Interviewer: The target is a bacterial carrier domain-containing protein: MNKDEILSKLTGIFREELDNDEIVLTPETTAEDVEEWDSLSHIQLIVAVEKAFGIRFTSSEIRSWNDVGEMIDSITSK

The starting antibody Fv, numbered sequentially along each chain, is: VH: QVQLVQSGAEVKKPGASVKVSCKASGYTFTDYELNWMRQAPGQGLEWMGWINTSTGLTKYADKFQGRVTFTLDTSISTAYMELSRLRSDDTAVYYCAREDDPRLAFDYWGQGTLVTVSS VL: DVVMTQSPLSLPVTLGQPASISCRSSQSLLNFYGNTVLHWYLQKPGQSPQLLIYKVSNRFSGVPDRFSGSGSGTDFTLKISRVEAEDVGVYYCMQTLQFPDTFGQGTKLEIK

The predicted pose of the binder on its target:
Amino acid sequence: MNKDEILSKLTGIFREELDNDEIVLTPETTAEDVEEWDSLSHIQLIVAVEKAFGIRFTSSEIRSWNDVGEMIDSITSK
Amino acid sequence: QVQLVQSGAEVKKPGASVKVSCKASGYTFTDYELNWMRQAPGQGLEWMGWINTSTGLTKYADKFQGRVTFTLDTSISTAYMELSRLRSDDTAVYYCAREDDPRLAFDYWGQGTLVTVSS
Amino acid sequence: DVVMTQSPLSLPVTLGQPASISCRSSQSLLNFYGNTVLHWYLQKPGQSPQLLIYKVSNRFSGVPDRFSGSGSGTDFTLKISRVEAEDVGVYYCMQTLQFPDTFGQGTKLEIK
């Protein structure tokens, strides 16, 4: 799965989990760019991503991401 | 038994580079992340950065950004730390340590590598 | 950056007596998963650091039960119920809440 396909799938997950069909993700998107993305929803988003891709992230991996692009890089490395 | 064995002591001149190795044994190398620390003589511990051994993703402490590079050779279960443009205040013992994800702590450490930078 | 502050920095102790080391963080170390990510290491003279306590109060494998950890939020304590000669060294607290990982300054425990 290429990075554009992953980004599209992530956008769908974010829209569903955060209940906002207008969310648009780019590799540069941060939590500050998405109003519904806060400390509580962060955990829900991670769990949903792990389930959707059939992967697990380490805690250090998660806390290393500055933006969606770095999350995508982690997914492609799995 | 988990073991991290580091390369031997180095003496360098200012402006040179050093590459320290950390060879893992007794576990599956790519199942655990690695961290690098250093300790100047008589001083405390300083975190230098982290590497994910399965993905190659790195994070470096800001003061080392641009001078430090972490690399891997997973075929021989070995991690490397290269520090460039050395100066005398880089004199320290350098450590690698294995991170256990459930604990988020460094459960096993290498024996340390003394790097001395002097004119 | 999360600042970790230890006290005392020097701790002379009589053999067989208790010892207590304090560690304070500049912010809460509770992460999103409900774990408080504060750890303790001992560096014996001439040795690498070794893990003693992880996540506040959990003893690592092989660590004697005279070592205990406690605390929450920003205030943490390592206790040794009866100090033995082998306990000599420098004790460090460390946080892994966010990068950069940071250590306390160290507490040097000596037998007086």
């Amino acid at each position: 799965m290429n990075k554009d396909e992953i980004l599209s799938k992530l956008t769908g997950i974010f829209r569903e989990e955060l209940d906002n069909d207008e969310i648009v993700l780019t590799p540069e998107t941060t939590a500050e760019d998405v109003e519904e993305w806060d400390s509580l929803s962060h955990i829900q988003l991670i769990v949903a991503v792990e389930k959707a891709f059939g992967i697990r992230f380490t805690s250090s991996e998660i806390r290393s991401w500055n933006d969606v692009g770095e999350m995508i890089d982690s997914i492609t490395s799995k | 038994q988990v073991q991290l064995v580091q390369s031997g002591a180095e003496v360098k001149k200012p402006g040179a580079s050093v590459k320290v190795s950390c060879k893992a044994s007794g576990y599956t190398f790519t199942d655990y992340e690695l961290n690098w620390m250093r300790q100047a003589p008589g001083q405390g511990l300083e975190w230098m950065g982290w590497i994910n051994t399965s993905t190659g993703l790195t994070k470096y402490a800001d003061k080392f950004q641009g001078r430090v590079t972490f690399t891997l050779d997973t075929s021989i279960s070995t991690a490397y730390m290269e520090l460039s443009r050395l100066r005398s205040d880089d004199t320290a013992v350098y450590y690698c340590a294995r991170e256990d994800d459930p604990r988020l702590a460094f459960d096993y450490w290498g024996q340390g590598t003394l790097v001395t930078v002097s004119s | 950056d999360v600042v970790m502050t230890q006290s005392p920095l020097s701790l002379p102790v009589t053999l067989g007596q208790p010892a207590s080391i304090s560690c304070r963080s500049s912010q809460s170390l509770l992460n999103f998963y409900g774990n408080t990510v504060l750890h303790w290491y001992l560096q014996k003279p001439g040795q690498s650091p070794q893990l003693l306590i992880y996540k506040v109060s959990n003893r690592f494998s092989g660590v004697p039960d005279r070592f205990s950890g406690s605390g929450s939020g920003t205030d943490f304590t390592l206790k040794i119920s009866r100090v033995e000669a082998e306990d000599v060294g420098v004790y460090y607290c460390m946080q892994t809440l966010q990068f950069p990982d940071t250590f306390g300054q160290g507490t040097k425990l000596e037998i007086k």

Designer: However plausible they seem, all structures and binding effects here are computed, not measured.

Interviewer: Heavy-chain leucine 57 grazes target Ser74. What does changing it to valine do?

Designer: It impairs predicted binding. Valine makes no stable contact, perhaps because it is too short, and new contacts elsewhere apparently don't compensate.

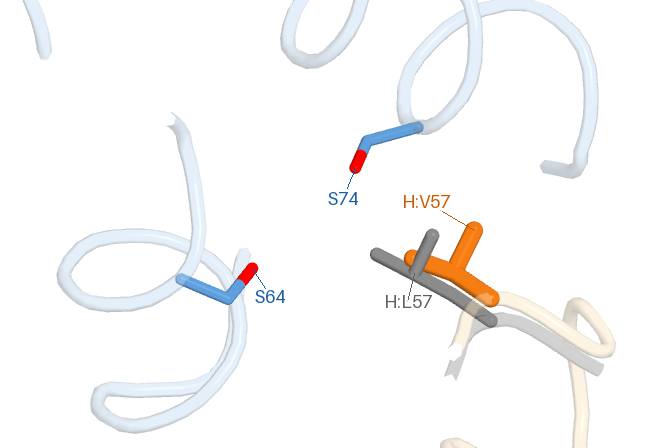
Heavy-chain leucine 57 (gray) to valine (orange), with target Ser64 and Ser74 (blue). The close-ups each come from a single predicted structure, whose polar contacts are dashed; the text goes by what most predictions agree on, which may be fewer bonds.

Interviewer: Is light-chain glutamine 98 to threonine, at the edge of target Arg63, likely to strengthen binding?

Designer: No, it is predicted to be neutral, so glutamine stays. Threonine touches Arg63 just as lightly.

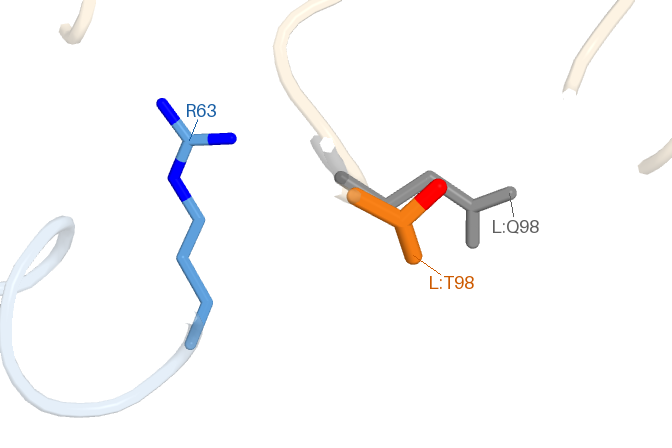
Light-chain glutamine 98 to threonine, with target Arg63.

Interviewer: Light-chain aspartate 101 forms a salt bridge with target Arg63. Would glutamate disrupt binding?

Designer: Yes, modelled binding is weaker, and no reliable pose emerges. The charge is unchanged, so the extra length may fit poorly.

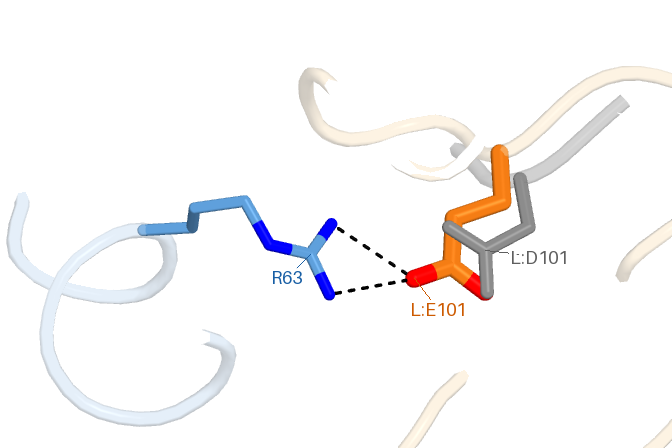
Light-chain aspartate 101 to glutamate, with target Arg63.

Interviewer: Rate changing that same bridging aspartate to tryptophan: helps, hurts, or neutral?

Designer: It hurts predicted binding badly, and the pose is uncertain. A bulky neutral ring cannot replace the salt bridge and may crowd the site.

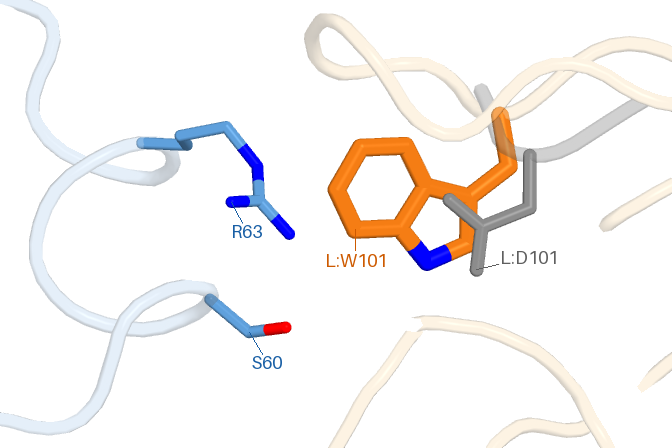
Light-chain aspartate 101 to tryptophan, with target Ser60 and Arg63.

Interviewer: Light-chain phenylalanine 99 rests against target Arg63 and Ser64. Does histidine leave affinity intact?

Designer: No, computed affinity drops, with no dependable pose. The smaller, more polar ring probably packs less well.

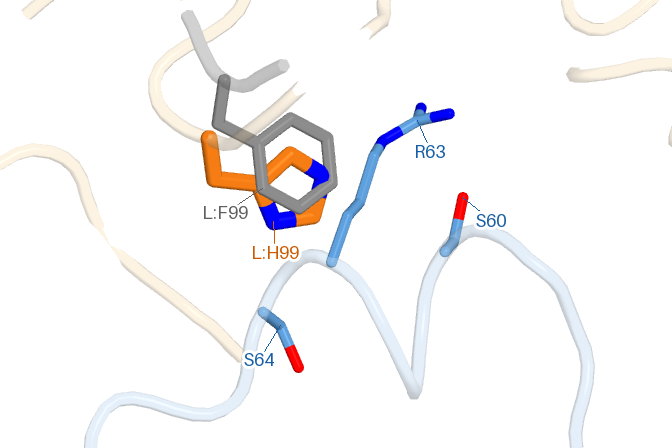
Light-chain phenylalanine 99 to histidine, with target Ser60, Arg63 and Ser64.

Interviewer: Take heavy-chain glutamate 33 to aspartate, leucine 57 to arginine and aspartate 101 to lysine, with light-chain phenylalanine 32 to arginine. On the target, the original acids hydrogen-bond to Thr58 and Ser59 respectively, leucine grazes Ser74, and phenylalanine covers Ser39, His42 and Ile43. Stronger or weaker?

Designer: Much weaker in the prediction, with the pose unresolved. Added positive charge may be unwelcome, but no substitution is isolated.

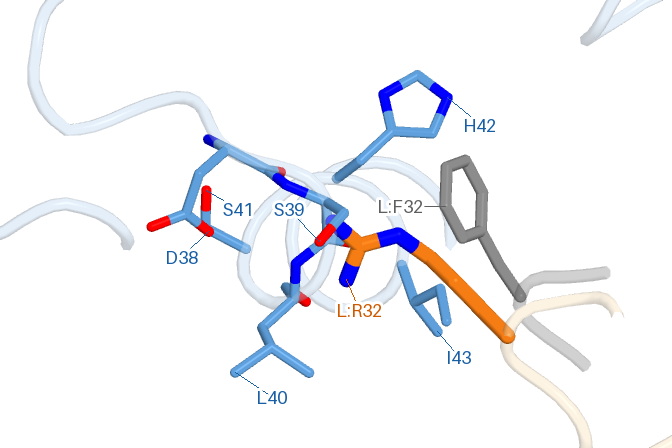
Light-chain phenylalanine 32 to arginine, overlaid on the incumbent's pose, with target Ser39, His42 and Ile43.

Interviewer: Explain the effect of heavy-chain serine 54 to aspartate and aspartate 101 to threonine, with light-chain leucine 97 and phenylalanine 99 both to isoleucine. Serine has no stable contact, aspartate holds target Thr58 and Ser59, leucine skims Arg63, and phenylalanine meets Arg63 and Ser64.

Designer: They severely impair predicted binding and leave no trustworthy pose. Disturbing two contact sites together may be responsible.

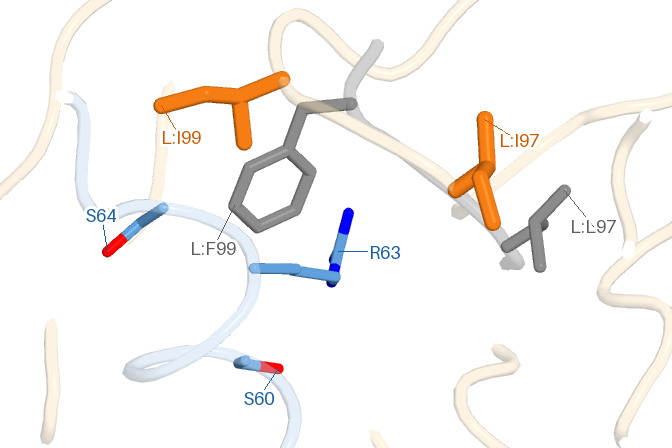
Light-chain phenylalanine 99 and leucine 97 to isoleucine, with target Ser60, Arg63 and Ser64.

Interviewer: Consider heavy-chain threonine 55 to asparagine and aspartate 101 to methionine, with light-chain phenylalanine 32 to threonine and phenylalanine 99 to glutamate. Their target partners include Ser77, Ser59, Ile43 and Arg63, respectively. Is stronger binding likely?

Designer: No, expect it to be far weaker. The pose is unclear, but losing two rings and a hydrogen-bonding acid is plausibly costly.

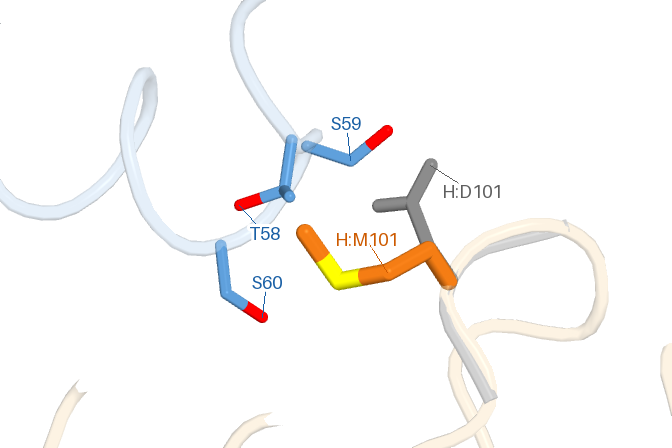
Heavy-chain aspartate 101 to methionine, overlaid on the incumbent's pose, with target Thr58, Ser59 and Ser60.

Interviewer: Heavy-chain glutamate 99, hydrogen-bonded to target Ser60, becomes aspartate. Light-chain phenylalanine 32, over target Ser39, His42 and Ile43, becomes aspartate too. Add light-chain tyrosine 33 to tryptophan and glutamine 98 to aspartate, where the originals brush the target's Ile43 patch and Arg63, respectively. Is binding disrupted?

Designer: No, predicted binding improves greatly, making this the incumbent. Light-chain Asp32 hydrogen-bonds to target Ser39, and light-chain Trp33 settles against target Ile43 and Ile62. Heavy-chain Asp99 keeps the Ser60 bond, while light-chain Asp98 remains peripheral. Fuller hydrophobic packing and the new bond may both contribute.

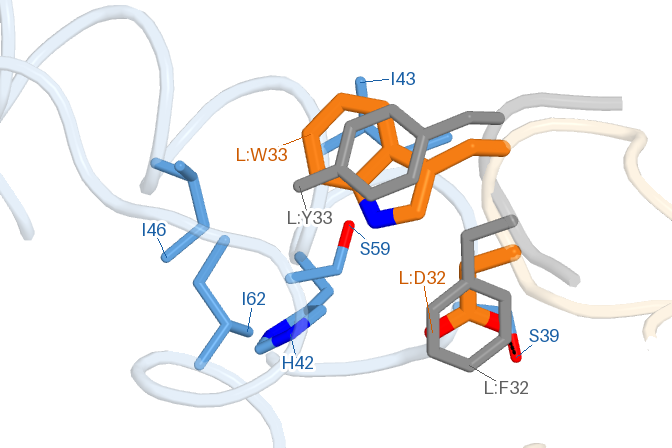
Light-chain phenylalanine 32 to aspartate and tyrosine 33 to tryptophan, with target Ser39, Ile43 and Ile62.

Interviewer: Light-chain phenylalanine 99 now lies against target Ser60, Arg63 and Ser64. How do you rate tyrosine there?

Designer: It hurts modelled binding greatly. Tyrosine hydrogen-bonds to the Ser60 backbone, but heavy-chain Trp50 and Lys59 lose their hold on target Ser64. Accommodating the hydroxyl may cost more than its bond returns.

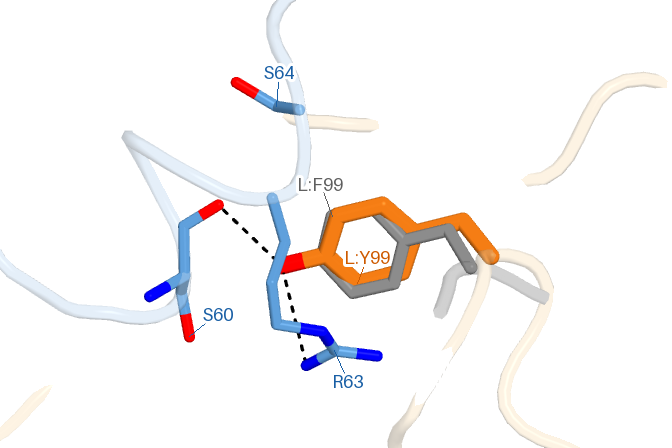
Light-chain phenylalanine 99 to tyrosine, with target Ser60, Arg63 and Ser64.

Interviewer: Does affinity survive heavy-chain aspartate 99 to arginine, aspartate 101 to histidine and leucine 104 to serine, with light-chain threonine 96 to tyrosine? The acids hydrogen-bond to target Ser60 and Ser59, leucine grazes Ser59, and threonine's backbone bonds to Arg63.

Designer: No, computed affinity falls steeply, without a credible pose. Larger replacements may break up that hydrogen-bond network.

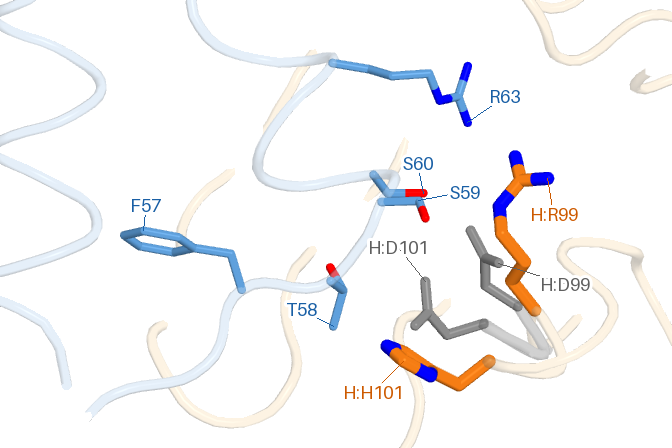
Heavy-chain aspartate 101 to histidine and aspartate 99 to arginine, overlaid on the incumbent's pose, with target Thr58, Ser59 and Ser60.

Interviewer: Now take heavy-chain threonine 55 to valine and leucine 104 to aspartate, with light-chain leucine 97 and aspartate 101 both to isoleucine. The first two touch target Ser77 and, faintly, Ser59; the others skim and salt-bridge Arg63, respectively. Does the complex strengthen or weaken?

Designer: It weakens sharply in the prediction. Valine still meets Ser77, and both isoleucines only brush Arg63. Heavy-chain Asp104 now bridges to that arginine, suggesting that a relocated salt bridge need not replace the original.

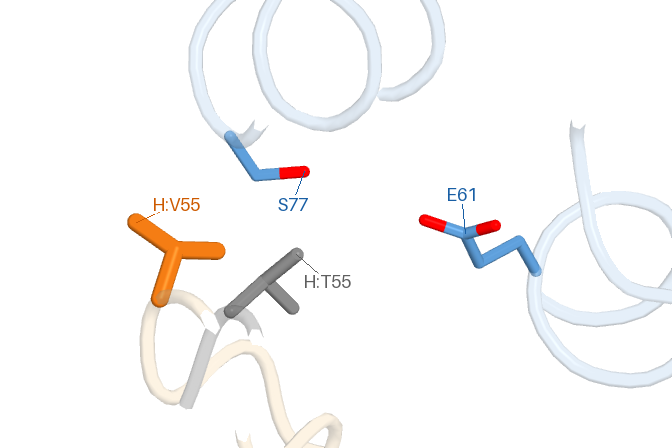
Heavy-chain threonine 55 to valine, with target Glu61 and Ser77.

Interviewer: What happens with heavy-chain aspartate 101 to serine, plus light-chain threonine 96 to leucine, leucine 97 to serine and phenylalanine 99 to isoleucine? The aspartate holds target Thr58 and Ser59, and the others border Arg63.

Designer: Predicted binding is impaired, and the pose shifts. Heavy-chain Ser101 bonds to the backbone of target Phe57, while light-chain Ile99 hardly reaches Arg63. Lost aromatic packing may contribute.

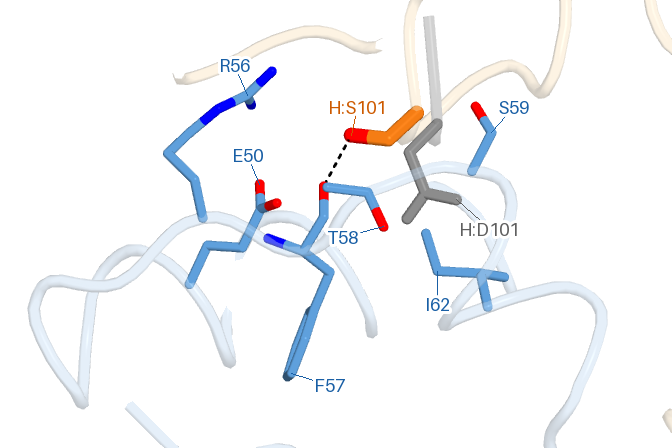
Heavy-chain aspartate 101 to serine, with the incumbent overlaid on the new pose beside target Phe57, Thr58 and Ser59.

Interviewer: Heavy-chain proline 102 has no lasting target contact. Is aspartate likely to strengthen binding?

Designer: Yes, the prediction improves, and this becomes the incumbent. Aspartate makes no lasting contact either, and heavy-chain Lys59 loses its bond to target Asn66, so contacts don't explain the gain.

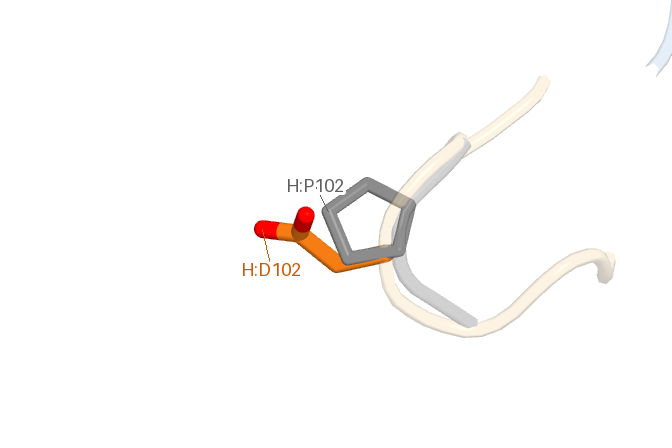
Heavy-chain proline 102 to aspartate, with no target residue near enough to draw.

Interviewer: Would heavy-chain aspartate 99 to glutamate and leucine 104 to serine, with light-chain aspartate 32 to phenylalanine and aspartate 98 to glutamine, disrupt binding? In order, they currently bond to target Ser60, graze Ser59, bond to Ser39 and brush Arg63.

Designer: Yes, modelled binding suffers greatly. Glutamate keeps the Ser60 bond, serine has no stable contact, and phenylalanine packs without bonding to Ser39. Three substitutions reverse earlier ones, which supports keeping those aspartates, though losing leucine could also matter.

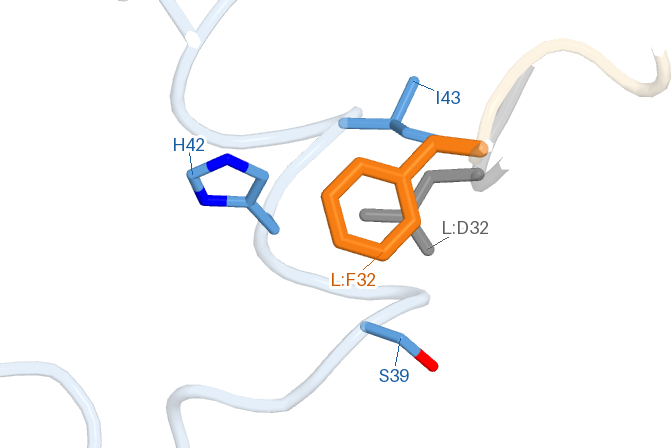
Light-chain aspartate 32 to phenylalanine, with target Ser39, His42 and Ile43.

Interviewer: Rate heavy-chain glutamate 33 to leucine, leucine 57 to histidine and lysine 59 to tyrosine, with light-chain leucine 97 to aspartate. Glutamate bonds to target Thr58, lysine to Ser64 and Glu70, and the leucines touch Ser74 and, faintly, Arg63.

Designer: They hurt predicted binding severely, leaving the pose in doubt. Removing the Thr58 hydrogen bond and Glu70 salt bridge is a plausible cause.

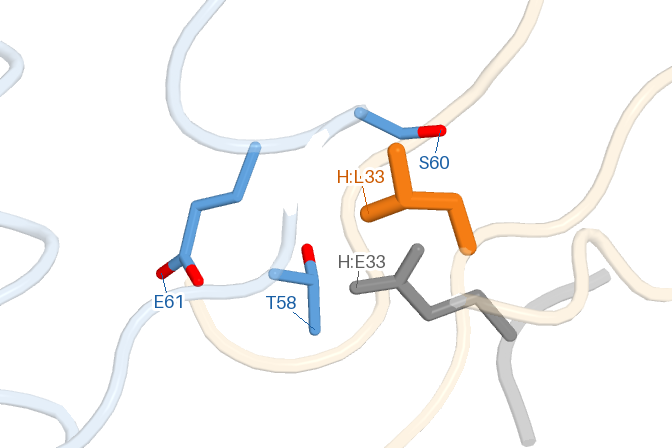
Heavy-chain glutamate 33 to leucine, with target Thr58, Ser60 and Glu61.

Interviewer: Is affinity intact after heavy-chain threonine 55 to histidine, with light-chain aspartate 32 to threonine, tryptophan 33 to isoleucine and phenylalanine 99 to aspartate? Their target partners include Ser77, Ser39, Ile43 and Arg63, respectively.

Designer: No, expected affinity plunges, and no convincing pose appears. Losing both rings probably removes important packing.

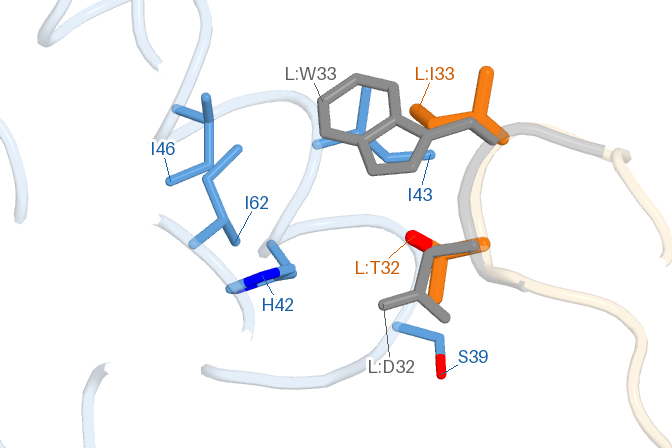
Light-chain aspartate 32 to threonine and tryptophan 33 to isoleucine, overlaid on the incumbent's pose, with target Ser39, Ile43 and Ile46.

Interviewer: Consider heavy-chain aspartate 100 to asparagine and arginine 103 to leucine, with light-chain valine 56 to alanine and aspartate 98 to glutamate. None has a firm contact, though Asp98 grazes target Arg63. Stronger or weaker?

Designer: Stronger in the prediction, so all four are kept. Glutamate still just grazes Arg63 and the others gain no stable contact, leaving the improvement unexplained.

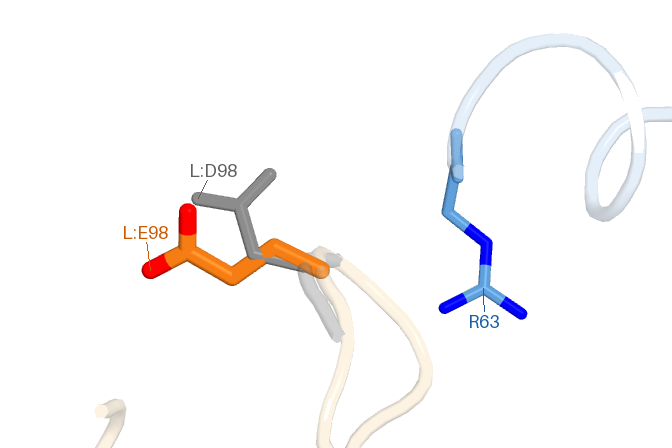
Light-chain aspartate 98 to glutamate, with target Arg63.

Interviewer: Which design is best overall?

Designer: That last variant, predicted to bind far better than the start: VH: QVQLVQSGAEVKKPGASVKVSCKASGYTFTDYELNWMRQAPGQGLEWMGWINTSTGLTKYADKFQGRVTFTLDTSISTAYMELSRLRSDDTAVYYCARDNDDLLAFDYWGQGTLVTVSS VL: DVVMTQSPLSLPVTLGQPASISCRSSQSLLNDWGNTVLHWYLQKPGQSPQLLIYKASNRFSGVPDRFSGSGSGTDFTLKISRVEAEDVGVYYCMQTLEFPDTFGQGTKLEIK

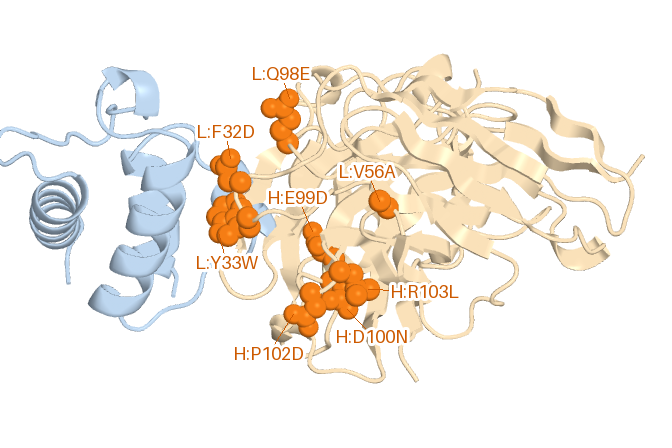
The final complex, with the target pale blue, the binder pale orange and substituted side chains as orange spheres.

Interviewer: What does this target want from a binder?

Designer: The predictions favor precisely placed acids: light-chain Asp101 for target Arg63, and heavy-chain Glu33, Asp101 and Asp99 for target Thr58, Ser59 and Ser60, respectively. They also favor light-chain Asp32 beside target Ser39, and heavy-chain Lys59 opposite target Glu70.

Aromatic rings supply much of the modelled packing: light-chain Trp33 on target Ile43 and Ile62, and light-chain Phe99 and heavy-chain Trp50 around target Ser60 and Ser64. Among all these positions, only light-chain 99 and 101 have support from single substitutions.

The predictions discourage lengthening light-chain Asp101, making the ring at light-chain 99 more polar, or swapping several contact residues for basic ones. Even conservative substitutions can cost at the interface, while a loop position without direct contact, such as heavy-chain 102, can offer gains.